A Nanobody Against a Nucleoside Phosphorylase

A binding site made largely of beta strands poses a mixed chemical problem. Exposed backbone groups need hydrogen-bond partners, aromatic and aliphatic side chains offer surfaces to cover, and acidic groups are costly to take out of water. The site considered here, on the pyrimidine/purine nucleoside phosphorylase from Synergistales, presented all of these to a nanobody. All structures and binding changes were computed predictions, not measurements.

The target sequence was: MSEFINSVDVKVKVNIYCDGKVQSRTLRYPDGKTQTLGVYLPGEFEFHSDGPEKVVMTAGAVEVLFPGDKGWRLVETGGCYDVPANTVFKVRCSEISEYICDFL

The starting nanobody was: QLQLQESGPGLVKPSETLSLTCTVSGGSVSDSKYYWGWIRQPPGKGLEWIGHIDADGNTKYEPSLENRVTISVDTSKNQFSLKLSSVTAADTAVYYCARERVEDGSIHRGQGTLVTVSS

Backbone model:
Amino acid sequence: MSEFINSVDVKVKVNIYCDGKVQSRTLRYPDGKTQTLGVYLPGEFEFHSDGPEKVVMTAGAVEVLFPGDKGWRLVETGGCYDVPANTVFKVRCSEISEYICDFL
Amino acid sequence: QLQLQESGPGLVKPSETLSLTCTVSGGSVSDSKYYWGWIRQPPGKGLEWIGHIDADGNTKYEPSLENRVTISVDTSKNQFSLKLSSVTAADTAVYYCARERVEDGSIHRGQGTLVTVSS
Repeated sequence: MSEFINSVDVKVKVNIYCDGKVQSRTLRYPDGKTQTLGVYLPGEFEFHSDGPEKVVMTAGAVEVLFPGDKGWRLVETGGCYDVPANTVFKVRCSEISEYICDFL
Repeated sequence: QLQLQESGPGLVKPSETLSLTCTVSGGSVSDSKYYWGWIRQPPGKGLEWIGHIDADGNTKYEPSLENRVTISVDTSKNQFSLKLSSVTAADTAVYYCARERVEDGSIHRGQGTLVTVSS
């Protein structure tokens, strides 16, 4: 992963969720695509995906739980997880963790 | 502060319509920052998203349920509702109403109510 992302618009207003425990910054590329760079503080969170997503961990680690999973799956830095559309899933972490989310 | 309270019958006969209401306090169903939705958890299985409605009345439903589901809002009572028609035993689950944040999909769920489909 490159240290810097170049030539993007950065949305000035930060996205803050889950009582402040999740935050992200929206980037917009010249072709109109968007992604978010985010931080999870320690906690457990539940989300619904509108469309498919791909999340790459850039620091720390999370565990994820999708419908049908028998248990939590660990995703460490450099790893990724895919989120299907229209899915309720959980994310938890015990350390500050960072990610990049692409909306597909 | 936000509270979501499910209400409705806990027992529904096969082929009939499951009907639930969610009463919202500490928030407004007219708030455009949120979708108001329904989730269920069948015994021994994971959470299943059913659908949601926005402040303007636009709905989105899980495709496999789309032909049996209606979600509606009553702004005068600060409530939203679920109707699921033609139920079978497979529709037995704990049903949760939920507020979903439009920007990120984060969820706040109610306490849930068990609905059993049985003769």

Residues were numbered sequentially along each chain, without an antibody numbering scheme. In the starting model, Gly105 and Ile107 of the binder's CDR3 loop paired backbone to backbone with target His48 and Glu46. The binder's framework residues Ile39, Leu47 and Trp49 gathered around target Val88, while its Lys60 and Arg109 formed salt bridges with target Asp50 and Glu46, respectively. Each mutant was made from the best design so far, the incumbent, and compared with it.

The first mutant combined R101K and I107D in CDR3. Arg101 had hydrogen-bonded to the backbone of target Ile16, and Ile107 had lain against target Glu46, Phe47, His48 and Val88. With these swaps, the nanobody was predicted to bind less readily, and both were dropped. The model could not place the mutant reliably. An aspartate beside target Glu46 and a nonpolar surface was a plausible liability, but the effects of the swaps could not be separated.

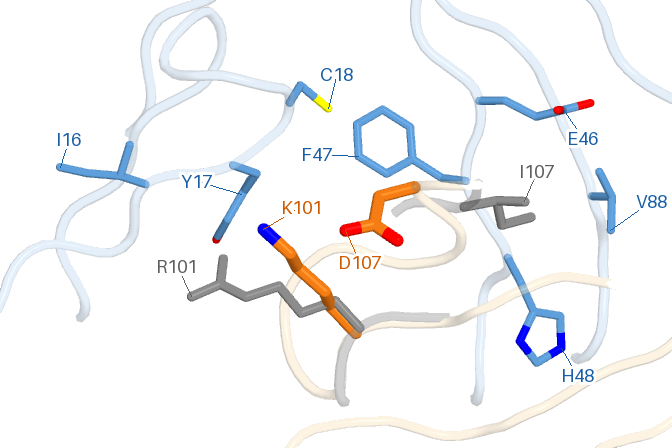
I107D and R101K are laid onto the earlier pose, with old side chains gray, new ones orange, and target residues including Ile16, Glu46 and Phe47 blue. The close-ups each come from a single predicted structure, whose polar contacts are dashed; the description keeps to bonds found in a majority of the models.

H52L, in CDR2, came together with E100Y, in CDR3. His52 had only grazed target His48, whereas Glu100 had rested against it and made a hydrogen bond. Had this pair gone ahead, predicted binding would have weakened, so the starting design stayed. No dependable pose emerged. Loss of the glutamate's hydrogen bond may have mattered, although the leucine could also have contributed.

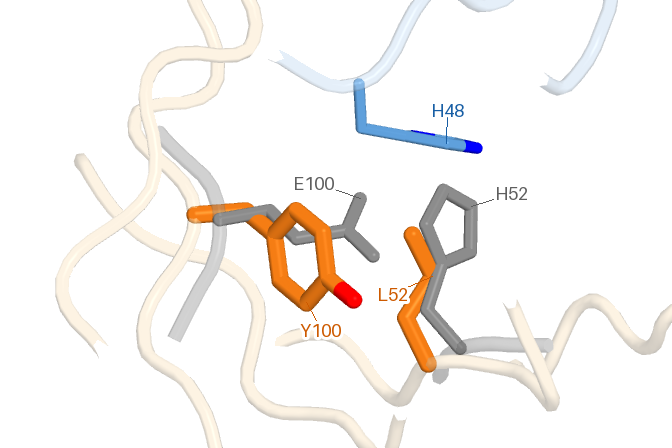
E100Y and H52L are shown with target His48.

S106A removed the hydroxyl from a CDR3 serine that sat against target Phe47. Compared with the incumbent, it was predicted to preserve affinity, and it was not adopted. Alanine still met Phe47, though binder Arg109 lost its packing against target Glu46. The hydroxyl apparently added little beside the aromatic ring.

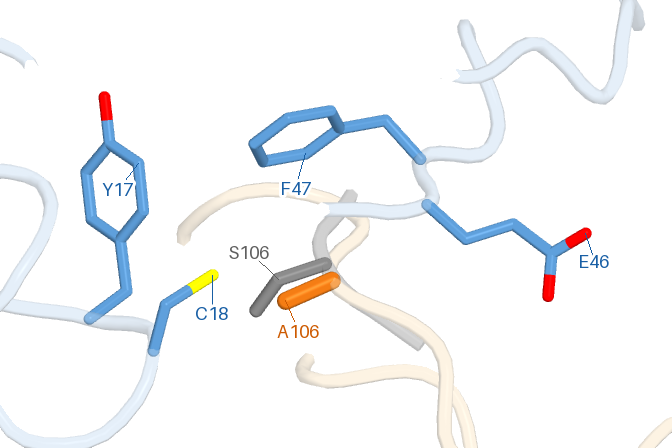
S106A is shown with target Tyr17, Cys18, Glu46 and Phe47.

D104R reversed the charge of a CDR3 residue lying against target Tyr17. The change helped predicted binding, and this mutant became the incumbent. Arginine touched the same tyrosine, so the contacts alone did not explain the gain. Its long chain and flat, cationic tip may have suited an aromatic ring better than a short carboxylate did.

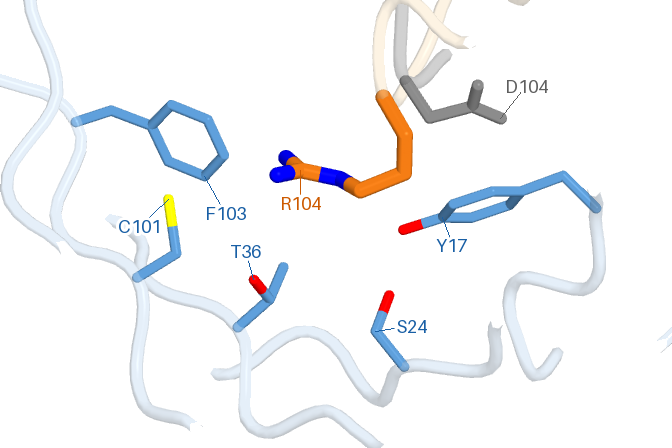
D104R is shown with target Tyr17, Ser24, Thr36, Cys101 and Phe103.

I107R replaced the isoleucine that paired with the backbone of target Glu46 and also touched Phe47, His48 and Val88. Carrying it, the nanobody was expected to bind far less readily, and the swap was discarded. The mutant's position on the target was uncertain. A long, charged side chain probably fitted poorly where a compact hydrocarbon had covered the strand.

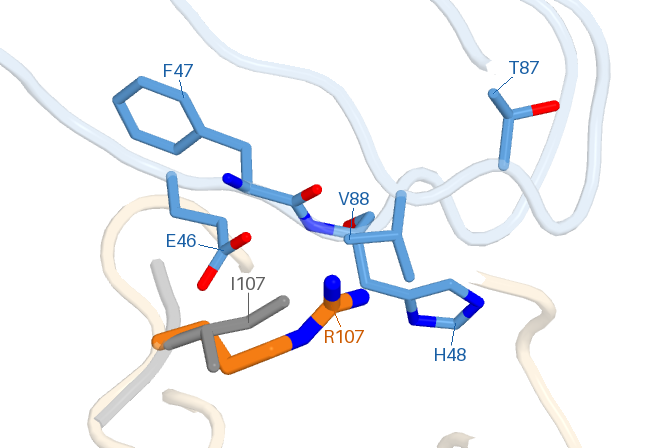
I107R is laid onto the earlier pose beside target Glu46, Phe47, His48 and Val88.

R101E reversed the charge of an arginine that by now only brushed target Ile16 and Tyr17. With this swap in place, the incumbent was outperformed in predicted binding, and Glu101 was carried forward. The glutamate settled against target Tyr17. The benefit may have come from that closer fit, or from shedding arginine's bulk and positive charge.

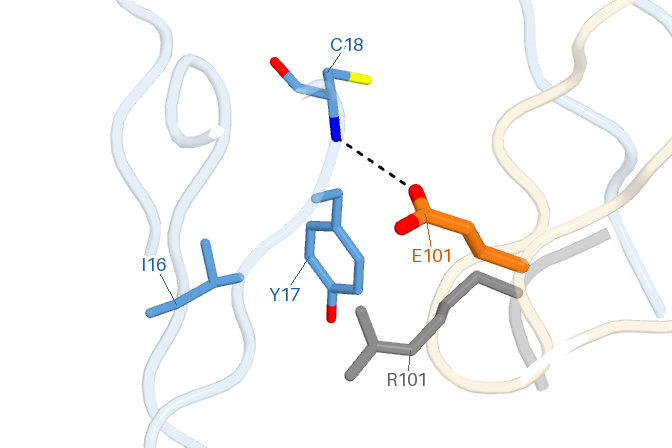
R101E is shown with target Ile16, Tyr17 and Cys18.

E100T shortened the side chain that touched and hydrogen-bonded to target His48. Relative to the incumbent, it was predicted to reduce affinity, and it was set aside. Threonine made only glancing contact with the histidine. Its hydroxyl was capable of hydrogen bonding but probably sat too near the binder's backbone to reach.

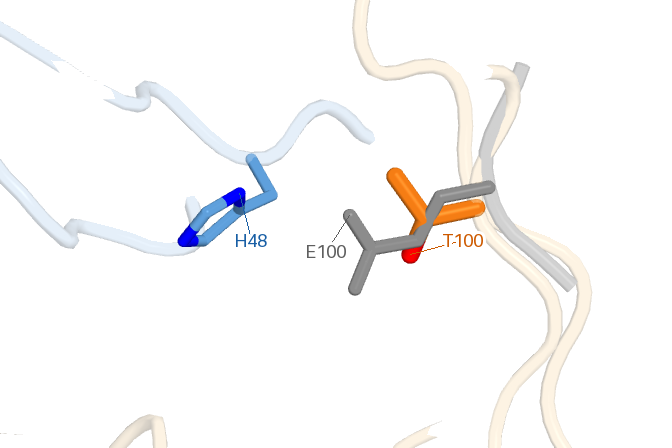
E100T is shown with target His48.

The next mutant paired Y35A with S106A. Tyr35, in CDR1, had no persistent contact with the target, while Ser106 lay against target Phe47. The combined change helped modelled binding, and both swaps entered the incumbent. Ala35 likewise found no lasting partner and Ala106 kept the Phe47 contact, so the contacts left the gain unexplained. The earlier neutrality of S106A hinted at an indirect effect of Y35A, but the background had since changed and Y35A was not tested alone.

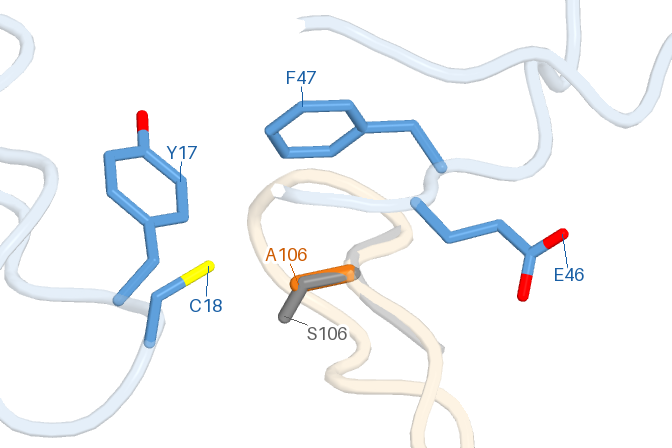
S106A is shown among target Tyr17, Cys18, Glu46 and Phe47.

E100S put serine in place of the glutamate bonded to target His48. The nanobody was now predicted to bind less readily, and Glu100 stayed. Serine made no sustained contact with the target. As with threonine, polarity without reach seemed insufficient.

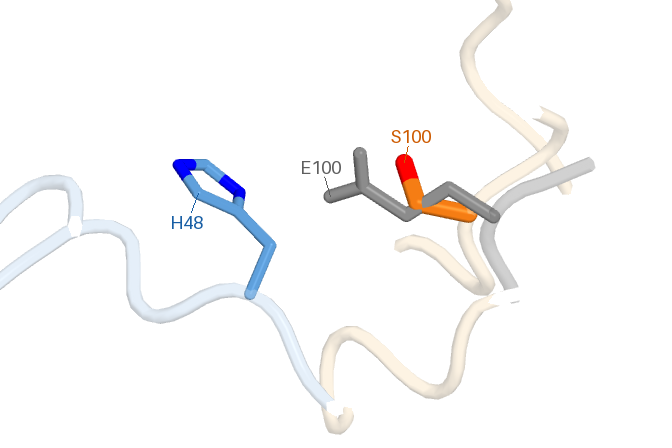
E100S is shown with target His48.

G105H added a side chain to the glycine whose backbone paired with target His48. In the predicted comparison, the incumbent remained the better binder and was kept. The new histidine preserved the backbone bond and also leaned on target His48 and Asp50. Extra contact evidently did not guarantee a gain, perhaps because the loop needed glycine's small size or its unusual freedom of backbone angles.

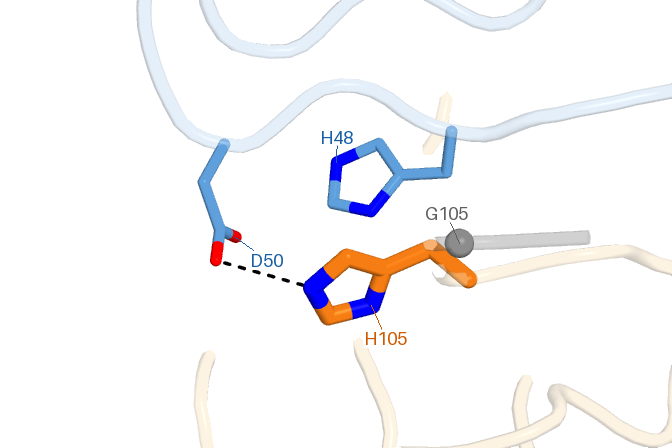
G105H is shown with target His48 and Asp50.

I107R was then made in the updated incumbent, where Ile107 still paired with target Glu46 and touched Phe47, His48 and Val88. It was predicted to reduce affinity sharply and was rejected. Again the model found no trustworthy pose. A large loss in both backgrounds suggested a mismatch local to this position.

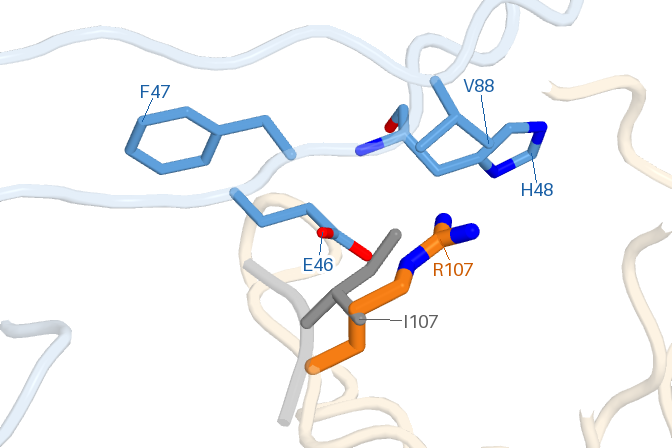
I107R is shown with target Glu46, Phe47, His48 and Val88.

G105M placed a flexible, nonpolar side chain on the glycine paired with target His48. The change hurt computed binding, and glycine was retained. Methionine kept the backbone bond and lay against His48, but binder Glu100 lost both its hydrogen bond and its packing there. Binder Glu103 meanwhile gained contact with target Tyr17. The methionine may have crowded out a useful neighbour, consistent with a need to keep this position small.

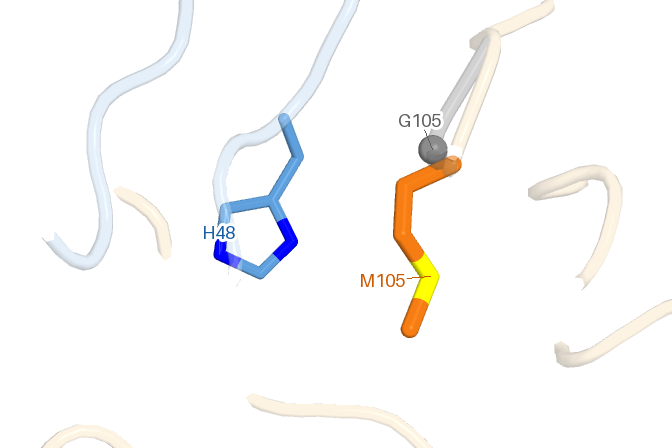
G105M is shown with target His48.

E100M and E101W were made together. Glu100 had hydrogen-bonded to target His48, while Glu101 lay against target Tyr17 and by this stage also bonded to the backbone of target Cys18. So altered, the nanobody was expected to bind less readily, and neither swap was kept. Met100 still touched His48 and Trp101 still touched Tyr17, but both hydrogen bonds were gone. New polar links elsewhere, from binder Trp49, Lys60 and Glu103 to target His48, Asp50 and Lys11 respectively, apparently did not compensate. Neither swap could be blamed alone.

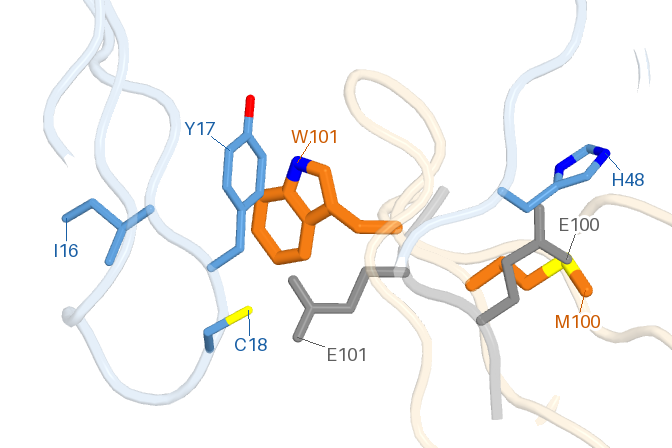
E100M and E101W are shown with target Ile16, Tyr17, Cys18 and His48.

E101T changed only the glutamate that met target Tyr17 and the Cys18 backbone. Had it gone ahead, the incumbent would have been roughly matched in predicted binding, so Glu101 stayed. Threonine kept the tyrosine contact without the Cys18 bond, and binder Ala106 also reached Tyr17. Neither that bond nor a negative charge therefore seemed essential, which favored removal of arginine as the explanation for the earlier gain here.

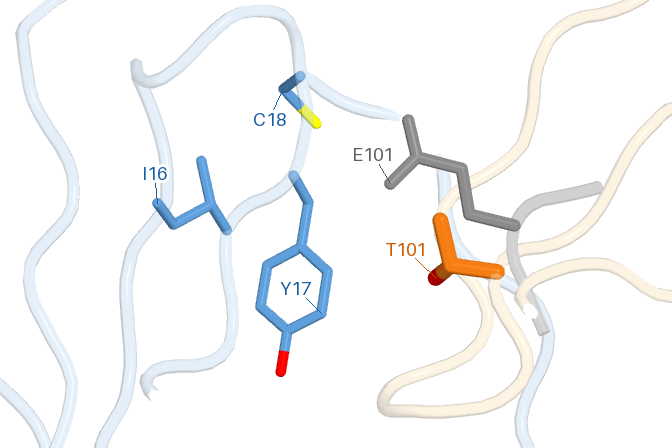
E101T is shown with target Ile16, Tyr17 and Cys18.

R104D restored the original aspartate in place of the arginine resting on target Tyr17. Against the incumbent, it was predicted to lower affinity, and Arg104 remained. Aspartate touched target Tyr17 and Phe47, and binder Lys60 gained hydrogen bonds to target Asn86 and the Asp50 backbone. These additions did not account for the loss, but the result agreed with the earlier apparent preference for arginine beside the tyrosine.

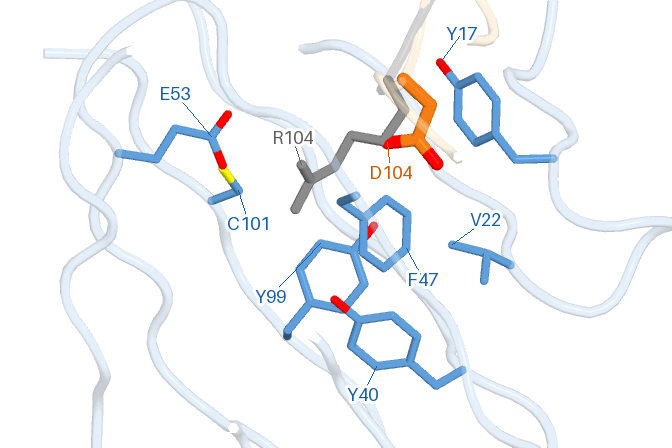
R104D is shown with target residues including Tyr17, Tyr40, Phe47 and Glu53.

E100K reversed the charge of the glutamate that touched and hydrogen-bonded to target His48. The change helped predicted binding, and the mutant became the incumbent. Lysine kept a hydrogen bond to His48, whose ring can either donate or accept one, and formed a salt bridge with target Asp50. Binder Lys60 gave up its own bridge to Asp50, and binder Ile107 lost contact with target His48 and Val88. Lysine probably supplied the reach and polar tip that glutamate had offered, with a charge better suited to the nearby aspartate.

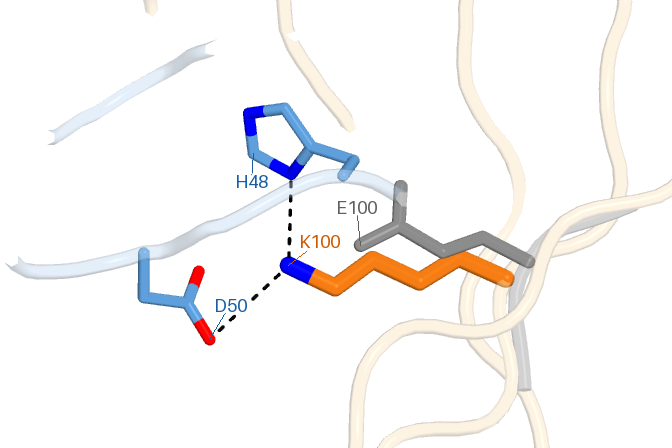
E100K is shown with target His48 and Asp50.

The best design overall carried Y35A, E100K, R101E, D104R and S106A. It was predicted to bind far better than the starting nanobody, and its interface was modelled with confidence.

Its sequence was: QLQLQESGPGLVKPSETLSLTCTVSGGSVSDSKYAWGWIRQPPGKGLEWIGHIDADGNTKYEPSLENRVTISVDTSKNQFSLKLSSVTAADTAVYYCARKEVERGAIHRGQGTLVTVSS

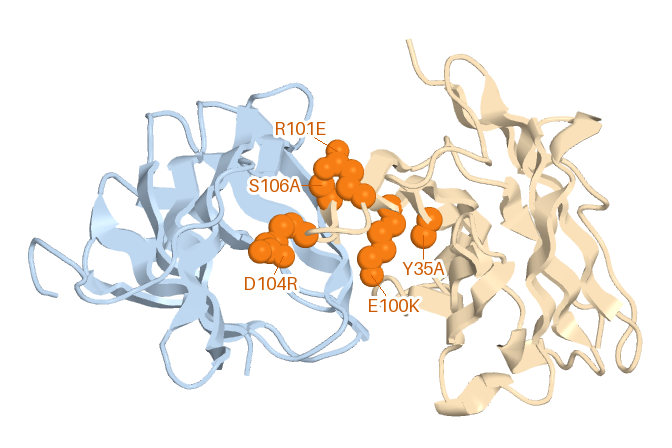
The whole final complex is shown with the target pale blue, the binder pale orange, and side chains that differ from the start as orange spheres.

The predictions favored a binder whose CDR3 paired with the target strand from Glu46 to His48, with glycine at binder position 105 and the nonpolar isoleucine at 107. Between them, a small alanine or serine sufficed against target Phe47. Binder position 100 did best with a long side chain ending in a polar group, especially lysine, which reached both target His48 and Asp50. Beside target Tyr17, the preferred binder residues were arginine at 104 and glutamate or threonine at 101. The framework contacts, never varied, completed the interface: binder Ile39, Leu47 and Trp49 covered target Val88, binder Glu62 bonded to target Asn86, and binder Arg109 bridged to target Glu46. In the binder, the predictions argued against short side chains at 100, arginine at 101, aspartate at 104, bulk at 105 and, most strongly, arginine at 107.